# Designing a nanobody against a RusA-like endonuclease

The target is a Holliday junction resolvase RusA-like endonuclease from an unclassified Bosea; the sequence may cover just one domain.

Target sequence: MKVVQLDLPLPVSANRIWRTTKTGRTYLNPEYKDWRKAALTSLWTQKPAGGFPYFSGAFDAQITVALKMRGDIDNRIKPLLDFLASAGIIENDKHAHGASITRSADVRAGMCRVHVYETKEAA

Starting nanobody (VHH, 114 residues): QVQLVETGGGLVQPGGSLRLSCTASGFTSPPGAMTWYRQAPGKQRELVAVIFVADGYTNYTDSVRGRFTISRDNTKNMVYLQMNSLKPEDTAVYYCNVNNRDSWGQGTQVTVSS

Co-folded model of the target and the binder:
């Protein structure tokens, strides 16, 4: 069974990935760009020797955030799934069978834990 | 179906240089990460270098850092590995990959021998 566990910096919330100018044009938030660089560095330092598995089919994601994280926790799911797709861990977030996010004292402020595993059917 | 074709390997003396190329095709989703691996006889395949397409961020295993450079052609699904200051321990079959798929090309042999 394919499985990945990652410790990553906490992403900006989903509603802050894009910013809108006064004239209505959208652009990518610089804070999100900076987060992506930090997340890629974290991904590399955690890599197994053979690389991370690739999830081309159905997967489940379990996300854990710090107990005292500010804001709505559900807004952190999308930027993390988007990151996993763009980093080549999952093929597409539409294949998510389930995604959960919980608070835990085991996670430091400013960090999150992401556990991705292949969804296997009961026989 | 995904196809990976590695070229550019050969026999070279220690201290020499080679440039590997990889053509990747048949993807249904855009590539996120493009990687080079190598496998020496009797050893497991090991990750050598990565480039993340969206950011251009690169990284390397410690044994090649400063000697190897990964790059890609943005207009083609091609990835390259420039290998300088080659050592006998770099002798291996080199494979490219996209998103660590369980689909591999035939690889390209690099042999560093005096």
């Amino acid at each position: 069974m394919k499985v990945v566990q990652l410790d990553l910096p906490l992403p900006v919330s989903a509603n802050r990935i894009w910013r809108t100018t006064k004239t209505g044009r959208t652009y990518l938030n610089p804070e999100y760009k900076d987060w992506r660089k930090a997340a890629l560095t974290s991904l590399w330092t955690q890599k197994p020797a053979g690389g991370f598995p690739y999830f081309s089919g159905a997967f489940d994601a379990q996300i854990t955030v710090a107990l005292k994280m500010r804001g709505d926790i559900d807004n952190r799911i999308k930027p993390l799934l988007d990151f996993l797709a763009s980093a080549g861990i999952i093929e597409n977030d539409k294949h998510a069978h389930g995604a959960s996010i919980t608070r835990s004292a085991d996670v430091r402020a400013g960090m999150c834990r992401v556990h991705v595993y292949e969804t296997k059917e009961a026989a | 179906q995904v196809q990976l074709v590695e070229t550019g390997g050969g026999l070279v003396q220690p201290g020499g240089s080679l440039r590997l190329s990889c053509t990747a095709s048949g993807f249904t989703s855009p590539p996120g990460a493009m990687t080079w691996y190598r496998q020496a006889p009797g050893k497991q395949r090991e990750l050598v270098a990565v480039i993340f397409v969206a950011d251009g961020y690169t990284n390397y295993t410690d044994s090649v850092r400063g000697r190897f450079t990964i790059s890609r052609d943005n207009t083609k699904n091609m990835v390259y590995l420039q290998m300088n200051s080659l050592k006998p321990e770099d002798t291996a079959v080199y494979y490219c990959n996209v998103n660590n798929r369980d689909s591999w090309g035939q690889g390209t042999q690099v042999t560093v021998s005096s």

The site comprises a helical stretch from Arg36 to Trp44, a loop from Lys47 to Tyr54, and a helix end and loop from Ala85 to Glu91. Residues are numbered sequentially along each chain, not by an antibody scheme.

None of these nanobodies has been made or tested, so every structure and binding effect is a prediction. Each variant is compared with the template, the best design up to that point.

## Variant 1

Q: In the binder, Thr28 grazes target Glu91, Ser29 hydrogen-bonds to it, and Asp55 forms a salt bridge with target Arg36 while resting on Leu40. What does T28S+S29R+D55N do?

A: It is expected to hurt badly, and the nanobody cannot be placed reliably. Neutralizing Asp55 may cost the salt bridge, but the mutations cannot be judged separately.

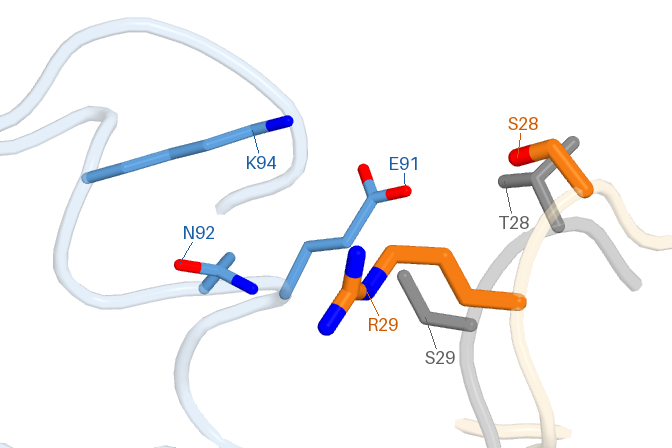
S29R and T28S near target Glu91, Asn92 and Lys94, with old side chains gray, new ones orange and target residues blue. Only one of the repeated predictions is pictured each time, with dashes for its possible hydrogen bonds; the text goes by what most predictions agree on, which may be fewer bonds.

## Variant 2

Q: Binder Tyr57, in CDR2, lies against target Leu40 and Thr41 and hydrogen-bonds to the latter. How does Y57R fare?

A: The mutation is expected to hurt, leaving the binding mode uncertain. Arginine probably replaces the ring's flat surface poorly, and it brings positive charge near target Arg36 and Lys37.

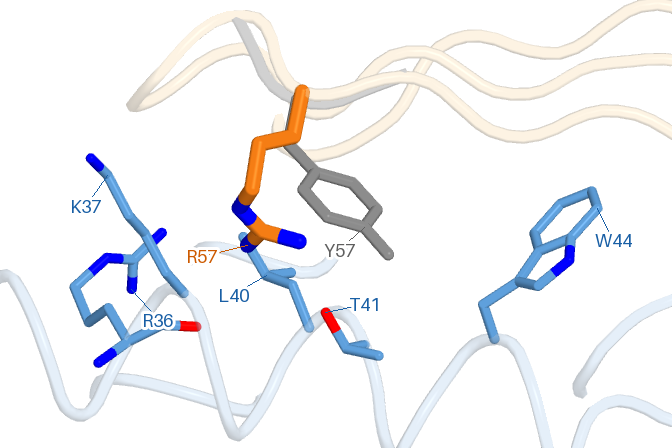
Y57R laid onto the template's pose, near target Lys37, Leu40 and Thr41.

## Variant 3

Q: Binder Phe52, also in CDR2, nestles among target Leu43, Leu40 and Ala87. What follows from F52K?

A: Expect it to hurt greatly. No dependable complex emerges, plausibly because a charged amine is costly to bury in this nonpolar patch.

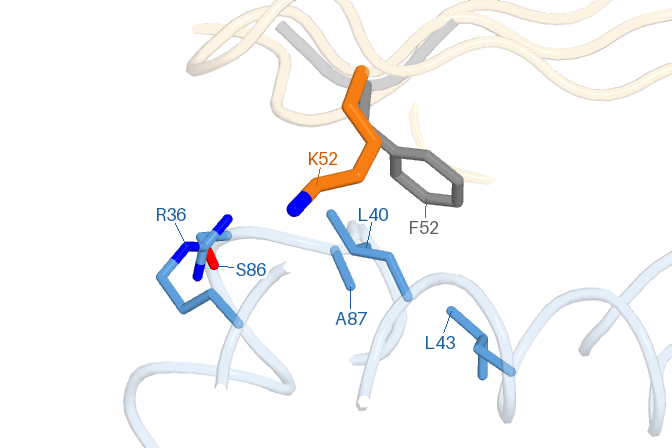
F52K overlaid on the template's pose, with target Leu40, Leu43 and Ala87.

## Variant 4

Q: Binder Asn59 touches target Trp44 and hydrogen-bonds to it. What is the effect of N59H?

A: This variant is expected to hurt severely, and its placement is unresolved. Histidine can hydrogen-bond too, but its larger ring may not fit beside the tryptophan.

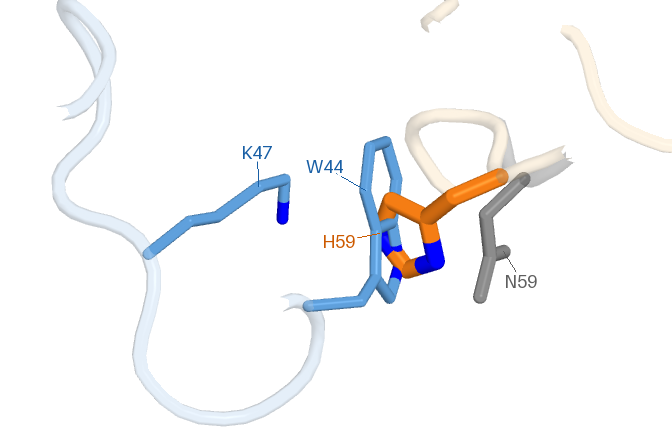
N59H superimposed on the template's pose, beside target Trp44 and Lys47.

## Variant 5

Q: Binder Gly32 brushes target Ser86 and Gly88, Tyr57 holds target Leu40 and Thr41, and Asn99 meets target Tyr54 and Gly88. What about G32N+Y57D+N99S?

A: Together they are expected to hurt. The model offers no trustworthy arrangement; losing the tyrosine ring is a possible cause, though any of the three could contribute.

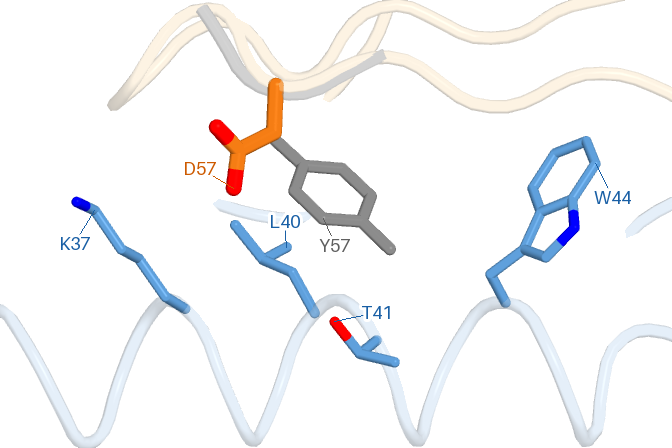
Y57D laid onto the template's pose, near target Leu40, Thr41 and Trp44.

## Variant 6

Q: Binder Gly32, in CDR1, only skims target Ser86 and Gly88. What happens with G32S alone?

A: It is expected to hurt a great deal, with no settled docking position. The contacts do not explain this; perhaps serine sacrifices glycine's flexibility without gaining a useful partner.

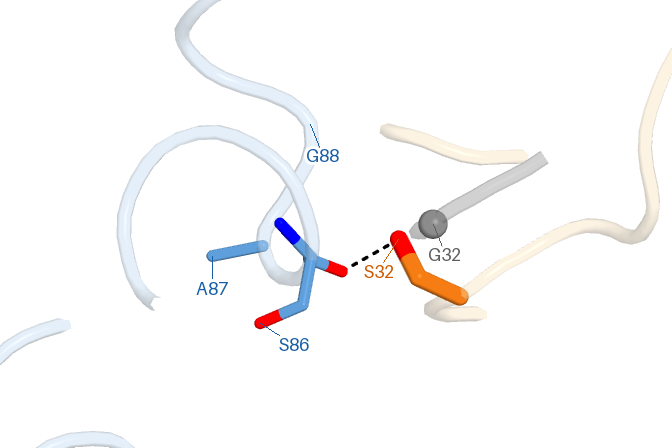
G32S beside target Ser86, Ala87 and Gly88.

## Variant 7

Q: Binder Thr58, in CDR2, has no lasting contact with the target. What does T58K bring?

A: It is expected to help greatly, and this variant becomes the template. Lys58 makes no consistent contact either, so the interface does not account for the gain. An indirect effect on CDR2 is possible.

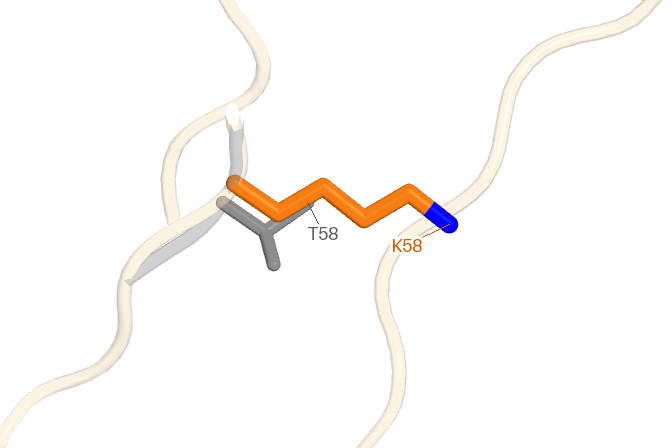
T58K, with no target residue close enough to be drawn.

## Variant 8

Q: Binder Ala33, in CDR1, lightly touches target Ala87. How does A33V turn out?

A: On this template it is expected to hurt considerably. Val33 merely grazes target Ser86, Ala87 and Gly88. Binder Asn100 gains a hydrogen bond to the Gly88 backbone, but binder Asn99 loses contact with that glycine. Also gone are the bond from binder Ser29 to target Glu91 and the backbone bond from binder Leu47 to target Ala49. The added bulk may shift the nanobody without anchoring it.

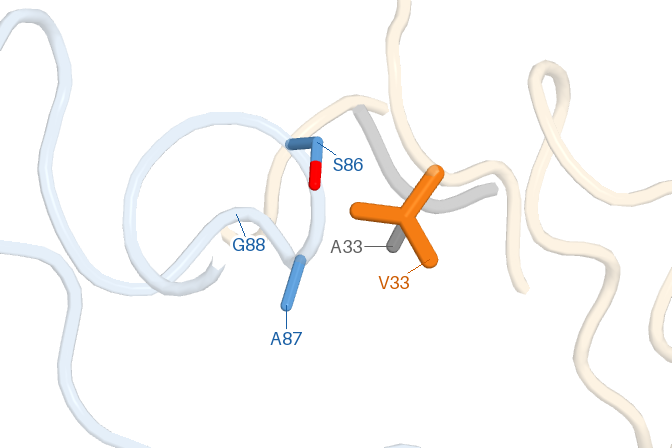
A33V next to target Ser86, Ala87 and Gly88.

## Variant 9

Q: Binder Pro30 has no persistent target contact, while Gly32 and Ala33 just reach the target's Ser86 to Gly88 segment. What comes of P30S+G32R+A33V?

A: The combination is expected to help and is carried forward. Ser30 stays off the target. Arg32 forms a salt bridge with target Glu91, leans on Ser86 and hydrogen-bonds to the backbones of Ala85, Ile90 and Glu91, while Val33 settles against Ala87.

In CDR3, Asn100 bonds to the target backbone at Ala87 and Gly88, and Arg101 also pairs with Glu91. The binder gives up the Leu47 backbone bond to Ala49, the Asn59 bond to Trp44 and the Asn99 contact with Tyr54. Since A33V alone was unfavorable, context matters. Arginine plausibly suits the carbonyls exposed at a helix end, but this variant does not isolate its contribution.

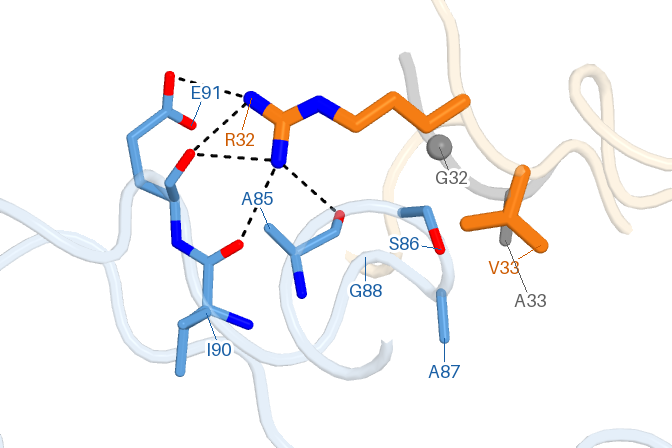
G32R and A33V against target Ala85, Ser86, Ala87, Ile90 and Glu91.

## Variant 10

Q: Binder Val33 sits on target Ala87, Tyr57 on Leu40 and Thr41, and Asn59 on Trp44. What does V33Y+Y57Q+N59I do?

A: These mutations are expected to hurt heavily, and no credible pose remains. Crowding at position 33, a missing ring at 57 or branching at 59 could each be responsible.

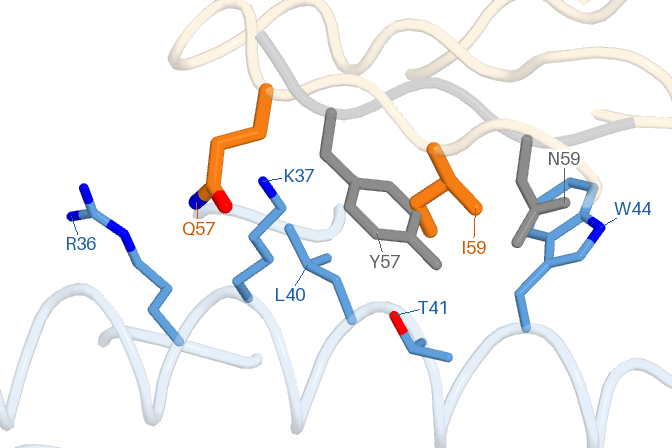
Y57Q and N59I near target Leu40, Thr41 and Trp44.

## Variant 11

Q: Binder Tyr57 covers target Leu40 and Thr41, now hydrogen-bonding to the threonine's side chain and backbone. How does Y57N compare?

A: It is expected to hurt substantially. Asn57 touches only Leu40, and binder Asp55 loses its own contact with that leucine. Asparagine seems too short to reproduce tyrosine's hold on Thr41.

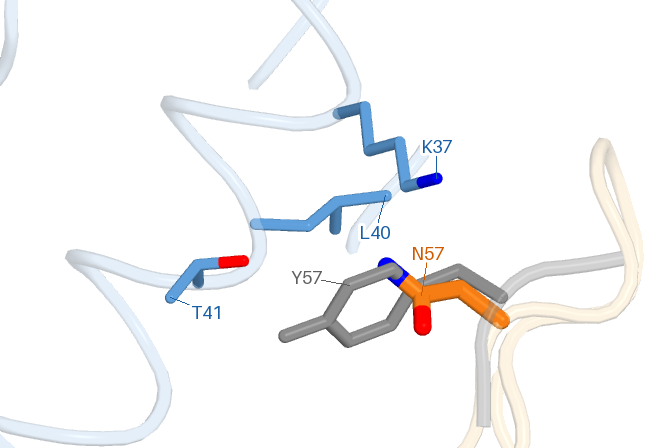
Y57N with target Lys37, Leu40 and Thr41.

## Variant 12

Q: Binder Arg32 grips target Glu91 and the nearby backbone, Asn100 bonds to the target backbone at Ala87 and Gly88, and Arg101 engages target Tyr54 and Glu91. What about R32P+N100F+R101I?

A: Expect the set to hurt sharply; the complex is no longer well defined. None of the new side chains can form these hydrogen bonds or salt bridges, which probably explains the loss without singling out one mutation.

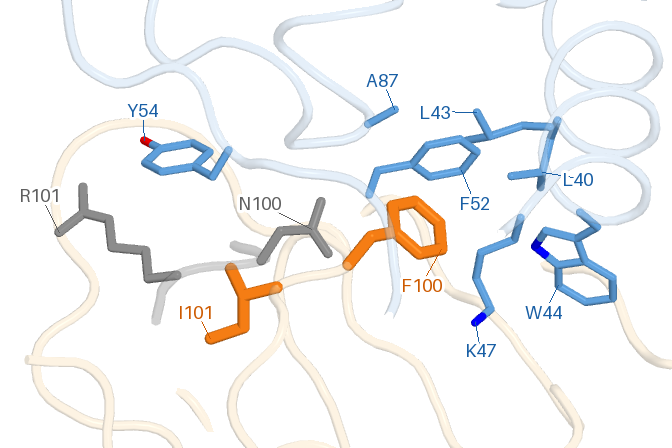
N100F and R101I near target Trp44, Phe52, Tyr54 and Ala87.

## Variant 13

Q: Binder Arg32 pairs with target Glu91 and bonds to the backbone at Ala85, Ile90 and Glu91. What does R32E alone do?

A: The charge reversal is expected to hurt badly, leaving no convincing pose. Glutamate likely repels Glu91 and cannot donate hydrogen bonds to backbone carbonyls.

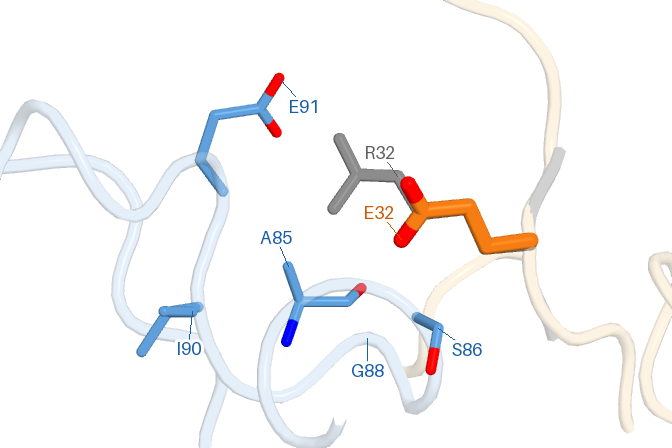
R32E overlaid on the template's pose, near target Ala85, Ile90 and Glu91.

## Variant 14

Q: Binder Gly56, in CDR2, makes no sustained target contact. What is the effect of G56D?

A: It is expected to help, so it joins the template. Asp56 does not engage the target steadily, but its neighbor Asp55 now lies against target Arg36 as well as forming the salt bridge. The mutation may adjust the loop, or add negative charge that suits this basic part of the helix.

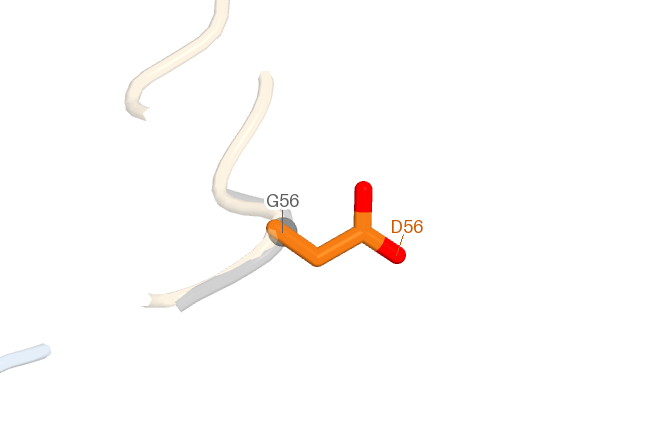
G56D, with no target residue near enough to be shown.

## Variant 15

Q: Binder Arg32 spans target Ala85, Ser86, Ile90 and Glu91. How does R32N fare?

A: This mutation is expected to hurt. Asn32 keeps the Ala85 backbone bond and the Ser86 contact but no longer reaches Ile90 or Glu91. Binder Arg101 also loses its hydrogen bond to target Tyr54 and its salt bridge with Glu91. Together with R32E, this suggests that arginine's length and charge support the surrounding network.

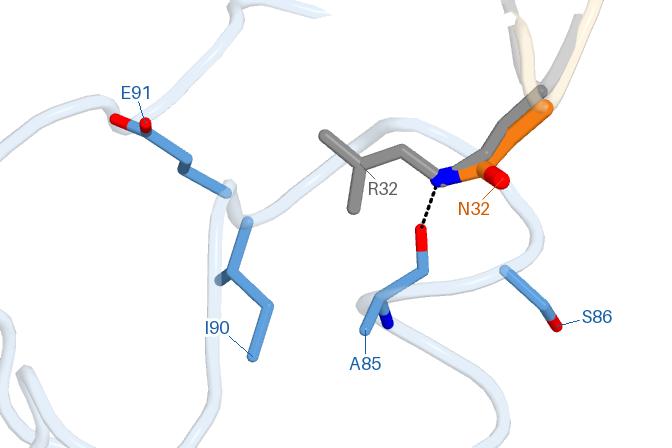
R32N beside target Ala85, Ser86, Ile90 and Glu91.

## Variant 16

Q: Binder Asp55 rests against target Arg36 and Leu40 and forms a salt bridge with the arginine. What follows from D55K?

A: It is expected to hurt by a wide margin. Lys55 touches target Lys33 and Leu40, but the salt bridge is gone. A positive side chain is probably unwelcome among these basic residues.

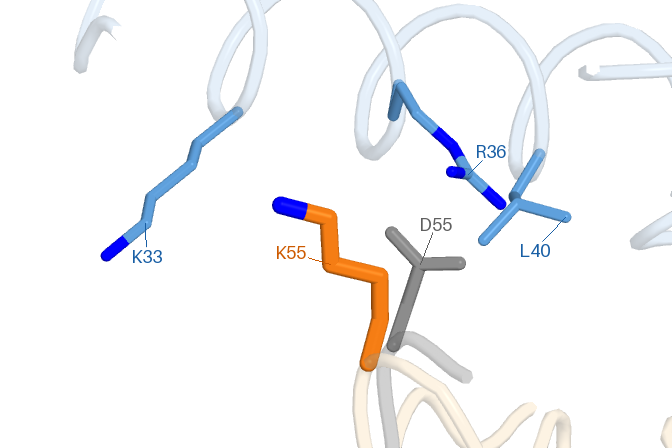
D55K near target Lys33, Arg36 and Leu40.

## Variant 17

Q: Binder Tyr57 still lies across target Leu40 and hydrogen-bonds to Thr41. What happens with Y57K?

A: Lysine here is expected to hurt greatly, and the nanobody's position becomes uncertain. Like arginine, it lacks the aromatic ring and may be repelled by target Lys37.

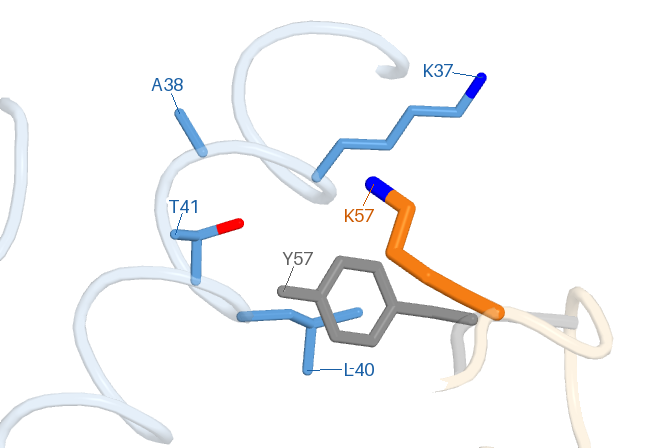
Y57K laid onto the template's pose, near target Lys37, Leu40 and Thr41.

## Variant 18

Q: Binder Asn59 sits against target Trp44. How does N59W turn out?

A: Expect it to hurt markedly. Trp59 keeps that contact, but binder Tyr57 loses its packing and backbone bond with target Thr41, and binder Asp55 its packing against target Arg36. The large ring may lever CDR2 away from the helix, consistent with the result for histidine.

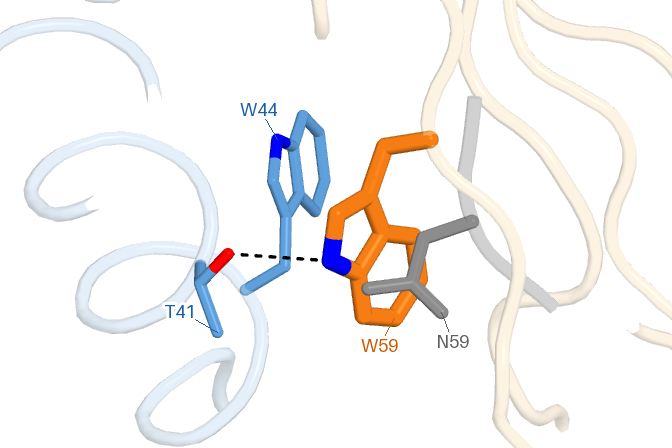
N59W beside target Thr41 and Trp44.

## Variant 19

Q: Binder Tyr57 combines packing against target Leu40 and Thr41 with hydrogen bonds to Thr41. What does Y57M do?

A: It is expected to hurt. Met57 lies along target Lys37, Leu40 and Thr41 but forms no hydrogen bonds with them. Nonpolar contact apparently replaces only part of what tyrosine provides.

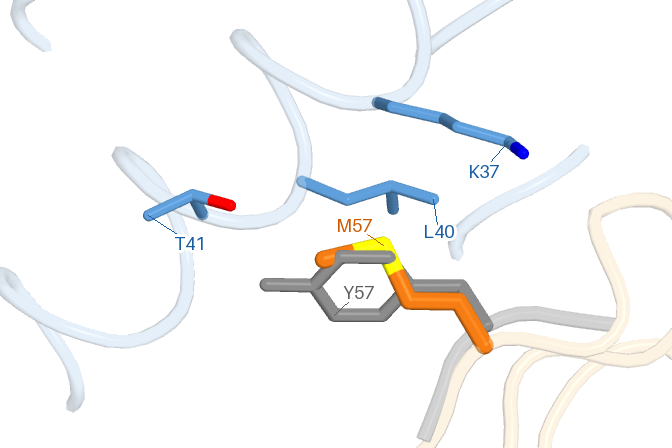
Y57M against target Lys37, Leu40 and Thr41.

## The final design and what the target wants

The best design overall is variant 14, which carries P30S+G32R+A33V+G56D+T58K. It is predicted to bind far better than the starting nanobody, with a confidently modelled interface.

Final sequence: QVQLVETGGGLVQPGGSLRLSCTASGFTSSPRVMTWYRQAPGKQRELVAVIFVADDYKNYTDSVRGRFTISRDNTKNMVYLQMNSLKPEDTAVYYCNVNNRDSWGQGTQVTVSS

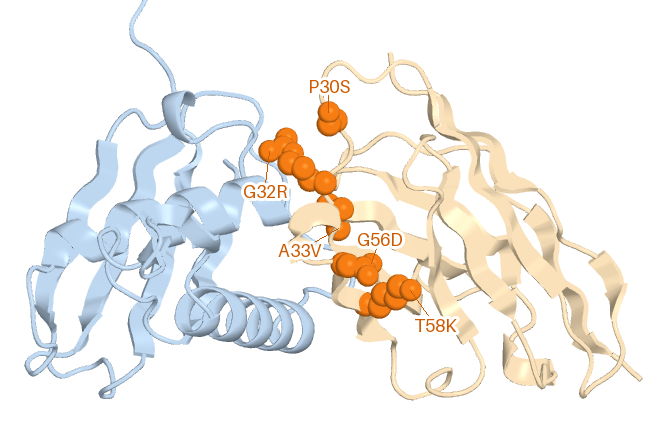
The whole final complex, with the target pale blue, the binder pale orange and side chains that differ from the start as orange spheres.

Along the target's Arg36 to Trp44 helix, the predictions favor an acidic residue at binder position 55 to pair with Arg36, and a nonpolar ring at 52 against Leu40, Leu43 and Ala87. Position 57 prefers tyrosine, which both packs and hydrogen-bonds at Thr41. Position 59 does best with compact asparagine beside target Trp44, which binder Leu47 and Val50 also contact, although those two were never varied.

Around target Ala85 to Glu91, the predictions favor long, positive hydrogen-bond donors. Binder Arg32 reaches both the backbone and Glu91, with support from Asn100 and Arg101, which were changed only as part of a group. Val33 is favorable only in the combination with Ser30 and Arg32. Binder Lys58 and Asp56 are expected to help without steady contacts of their own.

The predictions argue against positive charge at binder positions 52, 55 and 57, any of the tried replacements for Tyr57, rings at 59, and short or acidic side chains in place of Arg32.